# Swap by swap: a minibinder against an anti-sigma factor antagonist

The target was an anti-sigma factor antagonist from the Terrabacteria group.

Target sequence: MSLSHEIRRRDDVVEIVLSGRIDRDAAAALEEAGIAASEGPPASMLLDFSGVDYINSTGIALIVALLARARAQRIAVRATGLTEHYRHIFDITRLSDFIEIVQPTPS

Starting binder: DEEKIVKLLKNQIKNLIKYDKDPSKEDIRFMFEKMKKFYLELIEDLDPEVRKKIKKRFDKIKKEI

Predicted complex (target, then binder):
Amino acid sequence: MSLSHEIRRRDDVVEIVLSGRIDRDAAAALEEAGIAASEGPPASMLLDFSGVDYINSTGIALIVALLARARAQRIAVRATGLTEHYRHIFDITRLSDFIEIVQPTPS
Amino acid sequence: DEEKIVKLLKNQIKNLIKYDKDPSKEDIRFMFEKMKKFYLELIEDLDPEVRKKIKKRFDKIKKEI
Repeated sequence: MSLSHEIRRRDDVVEIVLSGRIDRDAAAALEEAGIAASEGPPASMLLDFSGVDYINSTGIALIVALLARARAQRIAVRATGLTEHYRHIFDITRLSDFIEIVQPTPS
Repeated sequence: DEEKIVKLLKNQIKNLIKYDKDPSKEDIRFMFEKMKKFYLELIEDLDPEVRKKIKKRFDKIKKEI
């Protein structure tokens, strides 16, 4: 119901495919995903939001917490699959200053 | 720059409150603590006295919300 994730590893990039809702209740799921994705560690982490249908302000704060963890390990964070609406939210909250928003990778 | 970093955190909280329309005090404090931790990590390499002043400024903001 809330948030689920799938970890995909390719070379030195780890992809976290997120599905569901990112709100206050997603705290444990995002922490688990961040810990699992950081093993190695990879050079970069790609957050795939294409399966995410809801993000609120506490959800944004949780994404910031994940970003802080990744930066402490020198892991670059990128995002894909954001709707135009959530891309705008990333811009106004300045997340896009610290998370590179990229085009979906064809594969 | 100490004032720039404090302003960035204040603006982020302001914009999140605006986005989510009337978040609870608990939600605002939750957001503040996550943002504070992020910014303190960002400035880890600054002069310890400057970093301490910024942290004190952040803690003052917390009391206001």

All structures and outcomes here were computed rather than measured, and real binding may differ.

## Step 1: D20L and E41L

In the starting binder, our first reference, the loop residue Asp20 hydrogen-bonded to target Ser57, while Glu41 on helix 2 grazed target Arg71 and Ala72. With both swaps, the binder was predicted to bind far more loosely. It could not be placed reliably. Leucine cannot make aspartate's hydrogen bond, though either swap could have been responsible.

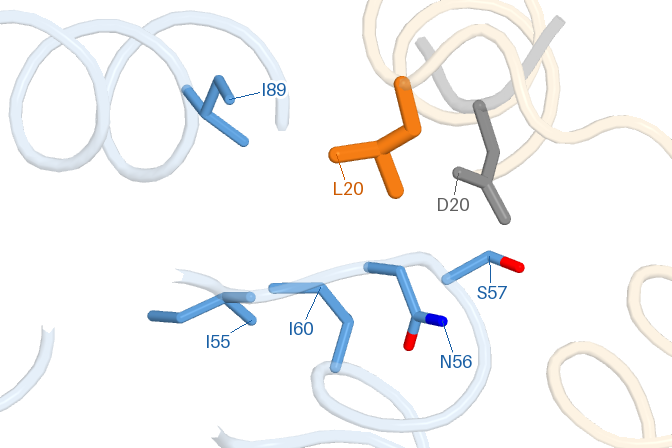
D20L near target Asn56 and Ser57, with the old side chain gray, the new one orange and target residues blue. Only one of the repeated predictions is pictured each time, with dashes for its possible hydrogen bonds; the text follows the consensus of the predictions, so the two can differ.

## Step 2: Y19E and E26A

Tyr19 on helix 1 hydrogen-bonded to the backbone of target Ile55 and lay against Asn56, Ser57 and Ile89; binder Glu26 brushed target Arg24. The variant underperformed the reference in modelled binding. Glu19 touched only target Ile92, and helix 2 lost contacts with target Thr58 and Val64. A carboxylate probably suited this partly hydrophobic patch poorly.

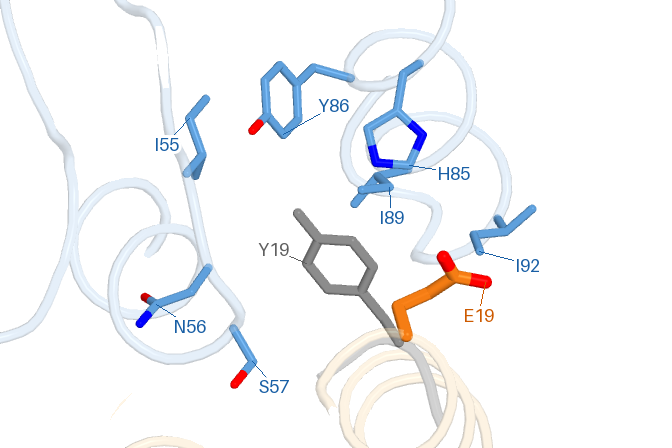
Y19E among target Ile55, Ile89 and Ile92.

## Step 3: Q12D, D27E, F38M and E41Q

Binder Gln12 hydrogen-bonded to the backbone of target Thr93, and Asp27 formed a salt bridge with target Arg24. Phe38 covered target Val64, Leu67, Ala68, Arg71 and Phe98, with binder Glu41 at the patch's edge. Much weaker binding than the reference was expected for this variant. No dependable arrangement emerged, leaving the swaps' separate effects unknown.

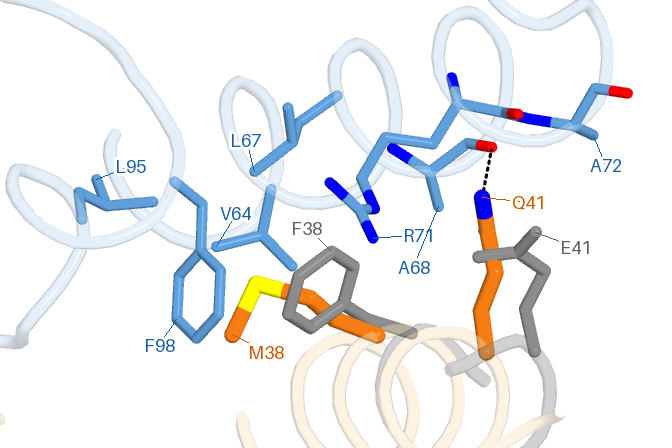
F38M and E41Q beside target Val64, Arg71 and Phe98.

## Step 4: D27Q

Asp27, early in helix 2, rested against target Thr58 while pairing with Arg24. In silico, affinity fell sharply relative to the reference. The complex had no trustworthy geometry. Glutamine is neutral and longer, so the salt bridge, or aspartate's compact fit, seemed to anchor this end of the helix.

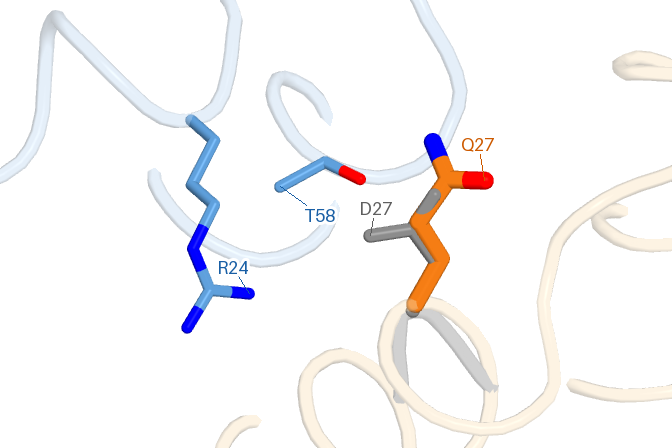
D27Q next to target Arg24 and Thr58.

## Step 5: Y19I

This swap removed the binder tyrosine that reached from target Ile89 to the Ile55 backbone. The variant was predicted to bind more tightly and became the reference. Ile19 nestled against target Ser57, Ile89 and Thr93, and binder Asp20 gained a hydrogen bond to the target's Ser57 backbone. A compact hydrophobic side chain apparently served better here than tyrosine or glutamate.

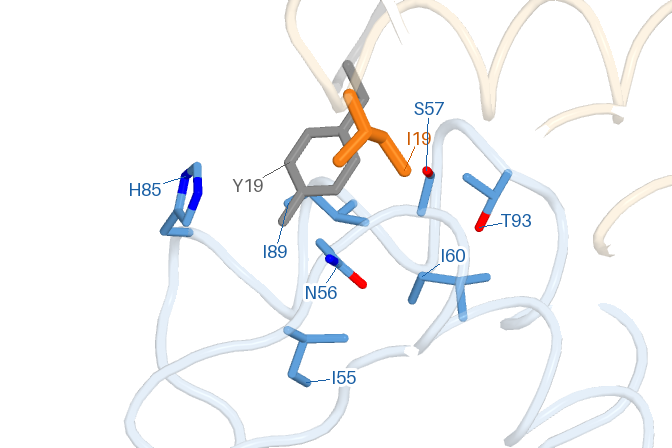
Y19I among target Ser57, Ile89 and Thr93.

## Step 6: N15T

Asn15 on helix 1 hydrogen-bonded to the backbone of target Ile92. The binder carrying N15T outperformed the reference in computed binding, and the swap was kept. Thr15 sat against target Ile92 and Thr93, although binder Leu16 lost touch with the latter. Close packing by a branched side chain was probably worth more than the hydrogen bond.

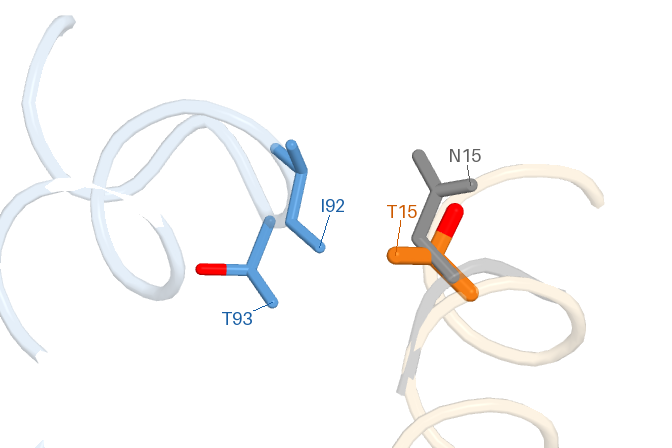
N15T beside target Ile92 and Thr93.

## Step 7: K34A

Lys34, midway along helix 2, leaned on target Ala61. The variant was expected to bind more weakly than the reference. Ala34 still touched the same residue, so the contacts did not explain the decline; perhaps lysine's length or charge had helped.

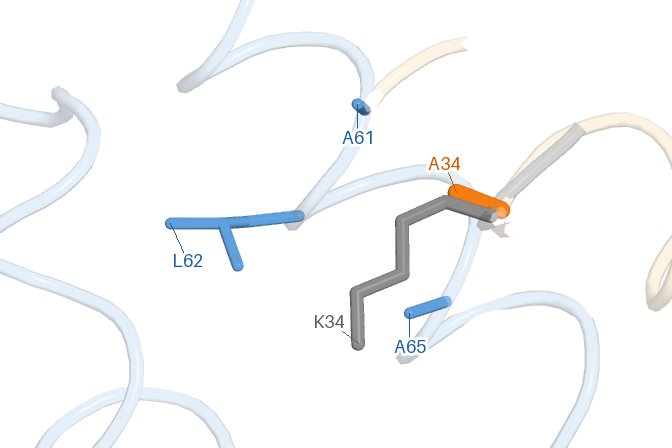
K34A opposite target Ala61, Leu62 and Ala65.

## Step 8: T15N and K34L

Binder Thr15 contacted target Ile92 and Thr93, and Lys34 met target Ala61. Computed affinity declined relative to the reference. Asn15 traded packing for its former hydrogen bond, while Leu34 reached target Ala61 and Leu62. Undoing step 6 could have accounted for the loss, leaving leucine's own effect uncertain.

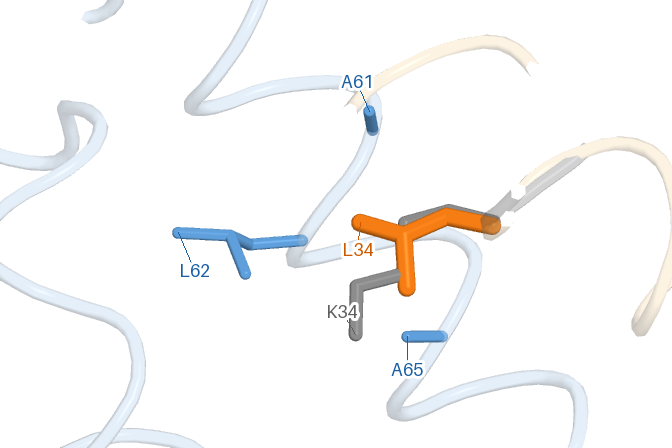
K34L facing target Ala61, Leu62 and Ala65.

## Step 9: L8V, L16F, M35F and E41L

Binder Leu8 had no lasting target contact. Leu16 touched target Ser57 and Ile60, Met35 met target Val64, and Glu41 lay on target Ala72. Together, the swaps were predicted to loosen binding. Val8 grazed target Arg94, Phe16 added target Thr93, Phe35 kept target Val64, and Leu41 added target Ala68 and Arg71. Binder Thr15, however, lost target Thr93, so the extra bulk may have disturbed the fit.

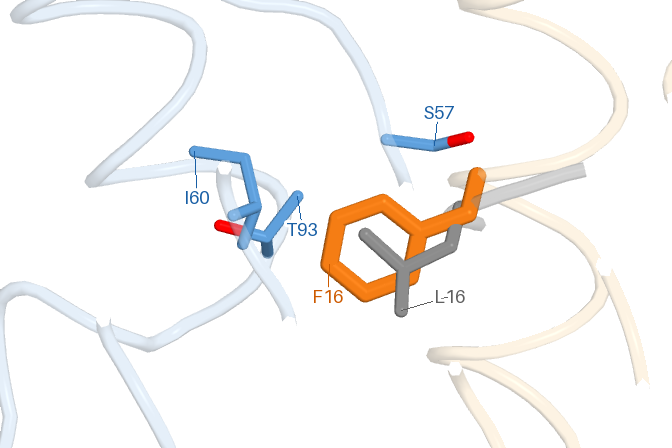
L16F near target Ser57, Ile60 and Thr93.

## Step 10: T15I

The reference's Thr15 lay across target Ile92 and Thr93. The binder carrying T15I roughly matched it in modelled binding, and threonine stayed. Ile15 made the same contacts, suggesting that the hydroxyl was dispensable.

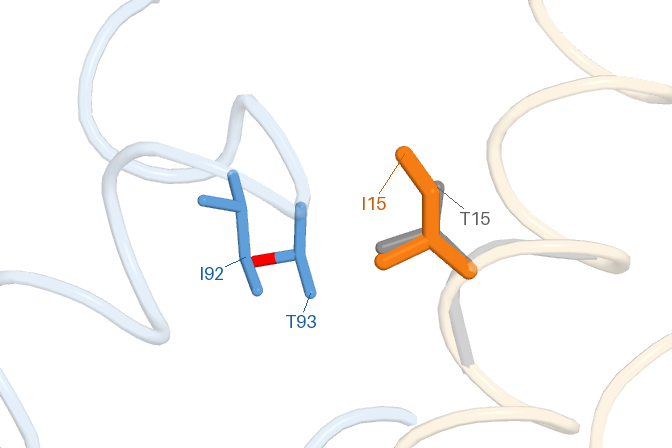
T15I against target Ile92 and Thr93.

## Step 11: F30N and F38R

On helix 2, Phe30 covered target Arg24, Thr58 and Leu62, and Phe38 covered target Val64, Leu67, Ala68 and Phe98. This variant was expected to bind far more weakly than the reference. It found no convincing position. Replacing both rings with polar groups probably stripped away hydrophobic packing, though neither swap was tested alone.

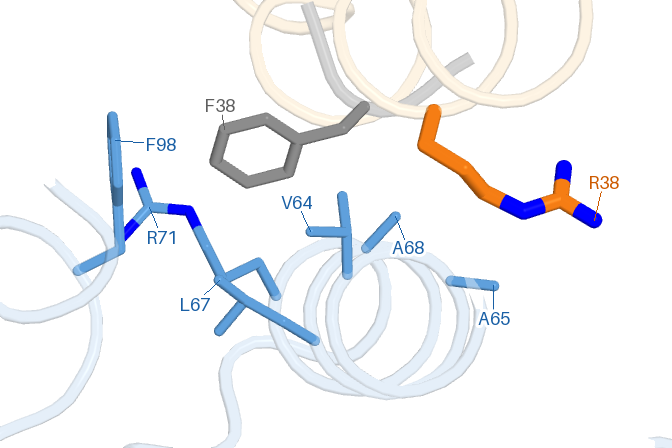
F38R among target Val64, Leu67 and Phe98.

## Step 12: Q12E, E26W, M31S and L42Y

Binder Gln12 bonded to the target's Thr93 backbone, and Glu26 skimmed target Arg24. Met31 lay over target Ser57, Thr58 and Ala61, and Leu42 over target Arg71 and Phe98. In silico, affinity dropped steeply. The binder's placement was too uncertain to interpret; shrinking the central methionine was one of several possible causes.

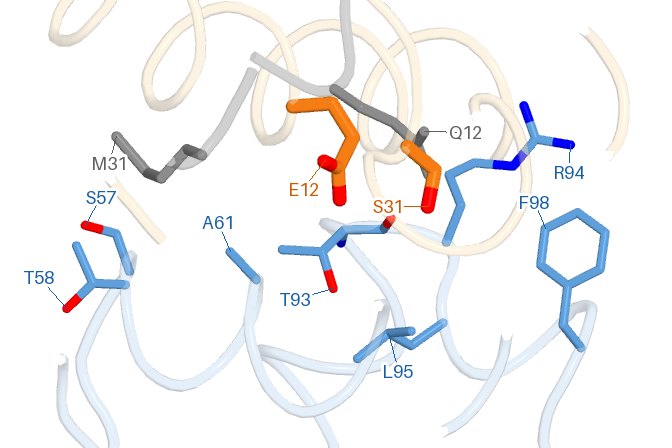
M31S and Q12E laid onto the earlier design's pose, near target Ser57, Ala61 and Thr93.

## Step 13: E26A

Glu26 on helix 2 made only glancing contact with target Arg24. The variant was predicted to bind much like the reference, which was retained. Ala26 was equally peripheral. Its apparent neutrality pointed to Y19E as the likelier liability in step 2.

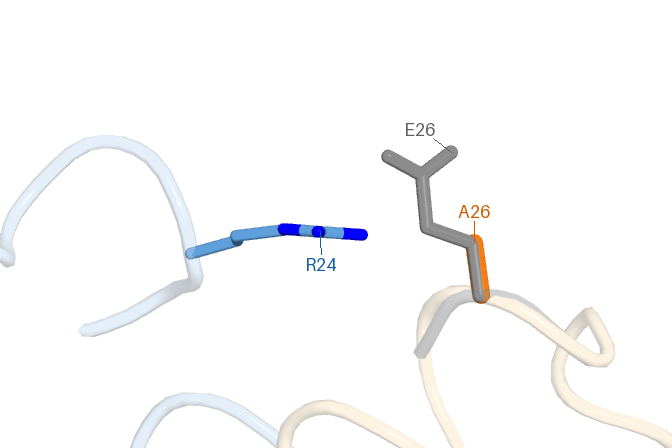
E26A beside target Arg24.

## Step 14: T15V and E26W

Binder Thr15 rested on target Ile92 and Thr93, with Glu26 just reaching target Arg24. The doubly swapped binder fell short of the reference in modelled binding. Val15 kept threonine's contacts, but Trp26 found no stable partner and binder Phe30 lost target Arg24. Since isoleucine had been tolerated at position 15, the bulky tryptophan was the stronger suspect.

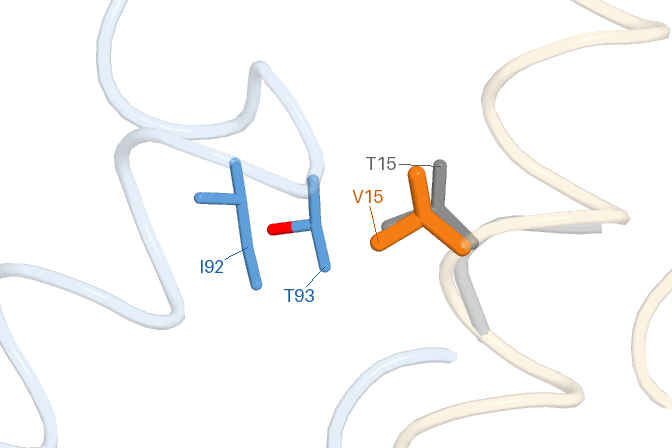
T15V next to target Ile92 and Thr93.

## Step 15: T15N, I19F, M31E and D45E

Binder Thr15 and Ile19 covered target Ile89, Ile92 and Thr93, while Met31 met target Ser57, Thr58 and Ala61. Asp45, in a binder loop, had no regular contact. Far weaker binding was expected of this variant. No reliable complex formed. Lost packing, crowding or a partly buried charge could each have contributed.

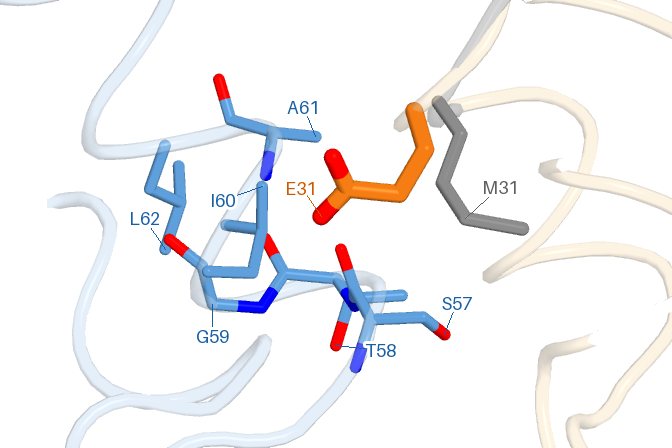
M31E overlaid on the earlier design's pose, by target Ser57, Thr58 and Ala61.

## Step 16: L8R and P23L

Neither Leu8 on helix 1 nor Pro23 in the binder's connecting loop touched the target consistently. Computed affinity improved over the reference, and both swaps were carried forward. Arg8 formed a salt bridge with target Asp97, despite the like charge of target Arg94 nearby, and Leu23 settled against target Ser57. Binder Leu16 gained a backbone hydrogen bond to that serine, and Ile19 reached target Ile92. Either swap may have helped by extending the interface.

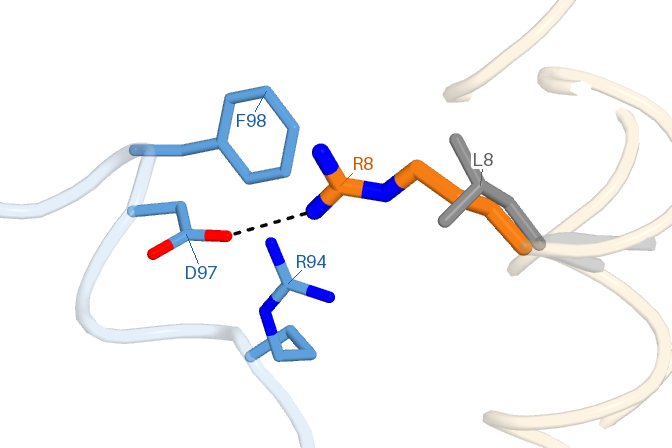
L8R near target Arg94, Asp97 and Phe98.

## Step 17: Q12M, K34Q, M35I and F38L

Binder Gln12 still bonded to the target's Thr93 backbone. Lys34 touched target Ala61, Met35 spanned target Ala61 and Val64, and Phe38 occupied the patch around target Leu67. The variant was predicted to bind more tightly and became the reference. Met12 merely brushed target Val64 and Thr93, while binder Leu16 regained the latter. Gln34 added target Leu62 and Ala65, Ile35 kept methionine's partners, and Leu38 held the hydrophobic patch, though it and binder Leu42 no longer reached target Arg71. Helix 2 may have seated more snugly, but no single swap could be credited.

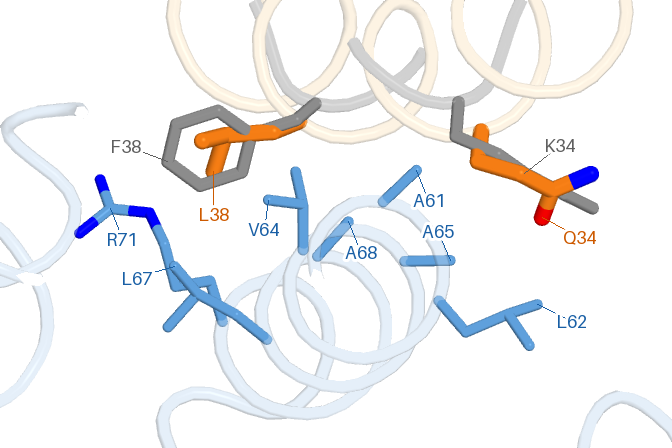
F38L and K34Q along target Leu62, Val64, Ala65 and Leu67.

## Step 18: R8M, M31E, I35L and L38F

Binder Arg8 paired with target Asp97 and leaned on Phe98. Binder Met31, Ile35 and Leu38 lined the target helix from Ser57 to Ala68. The variant trailed the reference in modelled binding. Met8 kept only target Phe98, Leu35 lost target Ala61, and binder Leu16 lost its backbone hydrogen bond. Glu31 hydrogen-bonded to target Ser57 and Thr58, and Phe38 recovered target Arg71. Those gains perhaps could not pay for a lost salt bridge and a partly buried carboxylate.

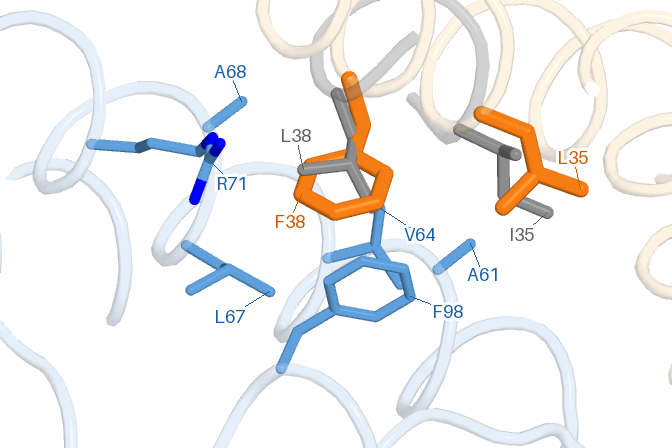
L38F and I35L opposite target Ala61, Val64, Arg71 and Phe98.

## The design carrying L8R, Q12M, N15T, Y19I, P23L, K34Q, M35I and F38L

The step 17 design was the best overall, with a confidently modelled interface and far better predicted binding than the start.

Final binder: DEEKIVKRLKNMIKTLIKIDKDLSKEDIRFMFEQIKKLYLELIEDLDPEVRKKIKKRFDKIKKEI

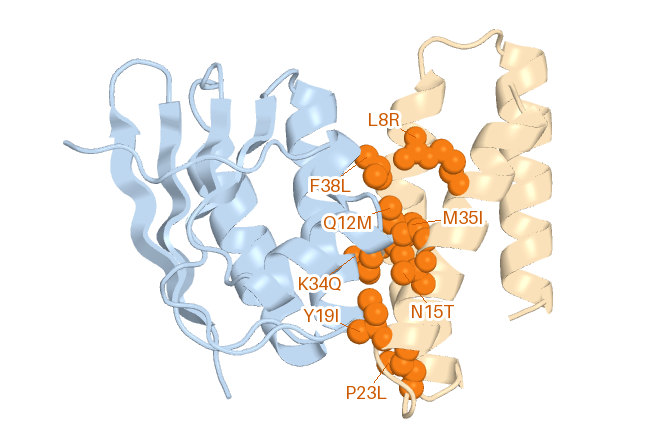
The whole final complex, with the target pale blue, the binder pale orange and side chains changed from the start as orange spheres.

The predictions favored a largely hydrophobic face on helix 2, with binder Phe30, Met31, Ile35, Leu38 and Leu42 covering the target's Ser57 to Ala68 helix and Phe98, and a side chain longer than alanine, such as glutamine, at 34. On helix 1 they favored compact packing: threonine or isoleucine at 15, leucine at 16 and isoleucine at 19, around target Ile60, Ile89, Ile92 and Thr93. Complementary charges flanked this face, with binder Asp27 at target Arg24 and binder Arg8 at target Asp97, although Arg8 was introduced only alongside binder Leu23.

The clearest thing to avoid was trading binder Asp27 for neutral glutamine. Combined swaps argued more tentatively against acidic residues at 12, 19 or 31, polar ones at 30 and 38, leucine at 20, and aromatic bulk at 16, 26 or 35.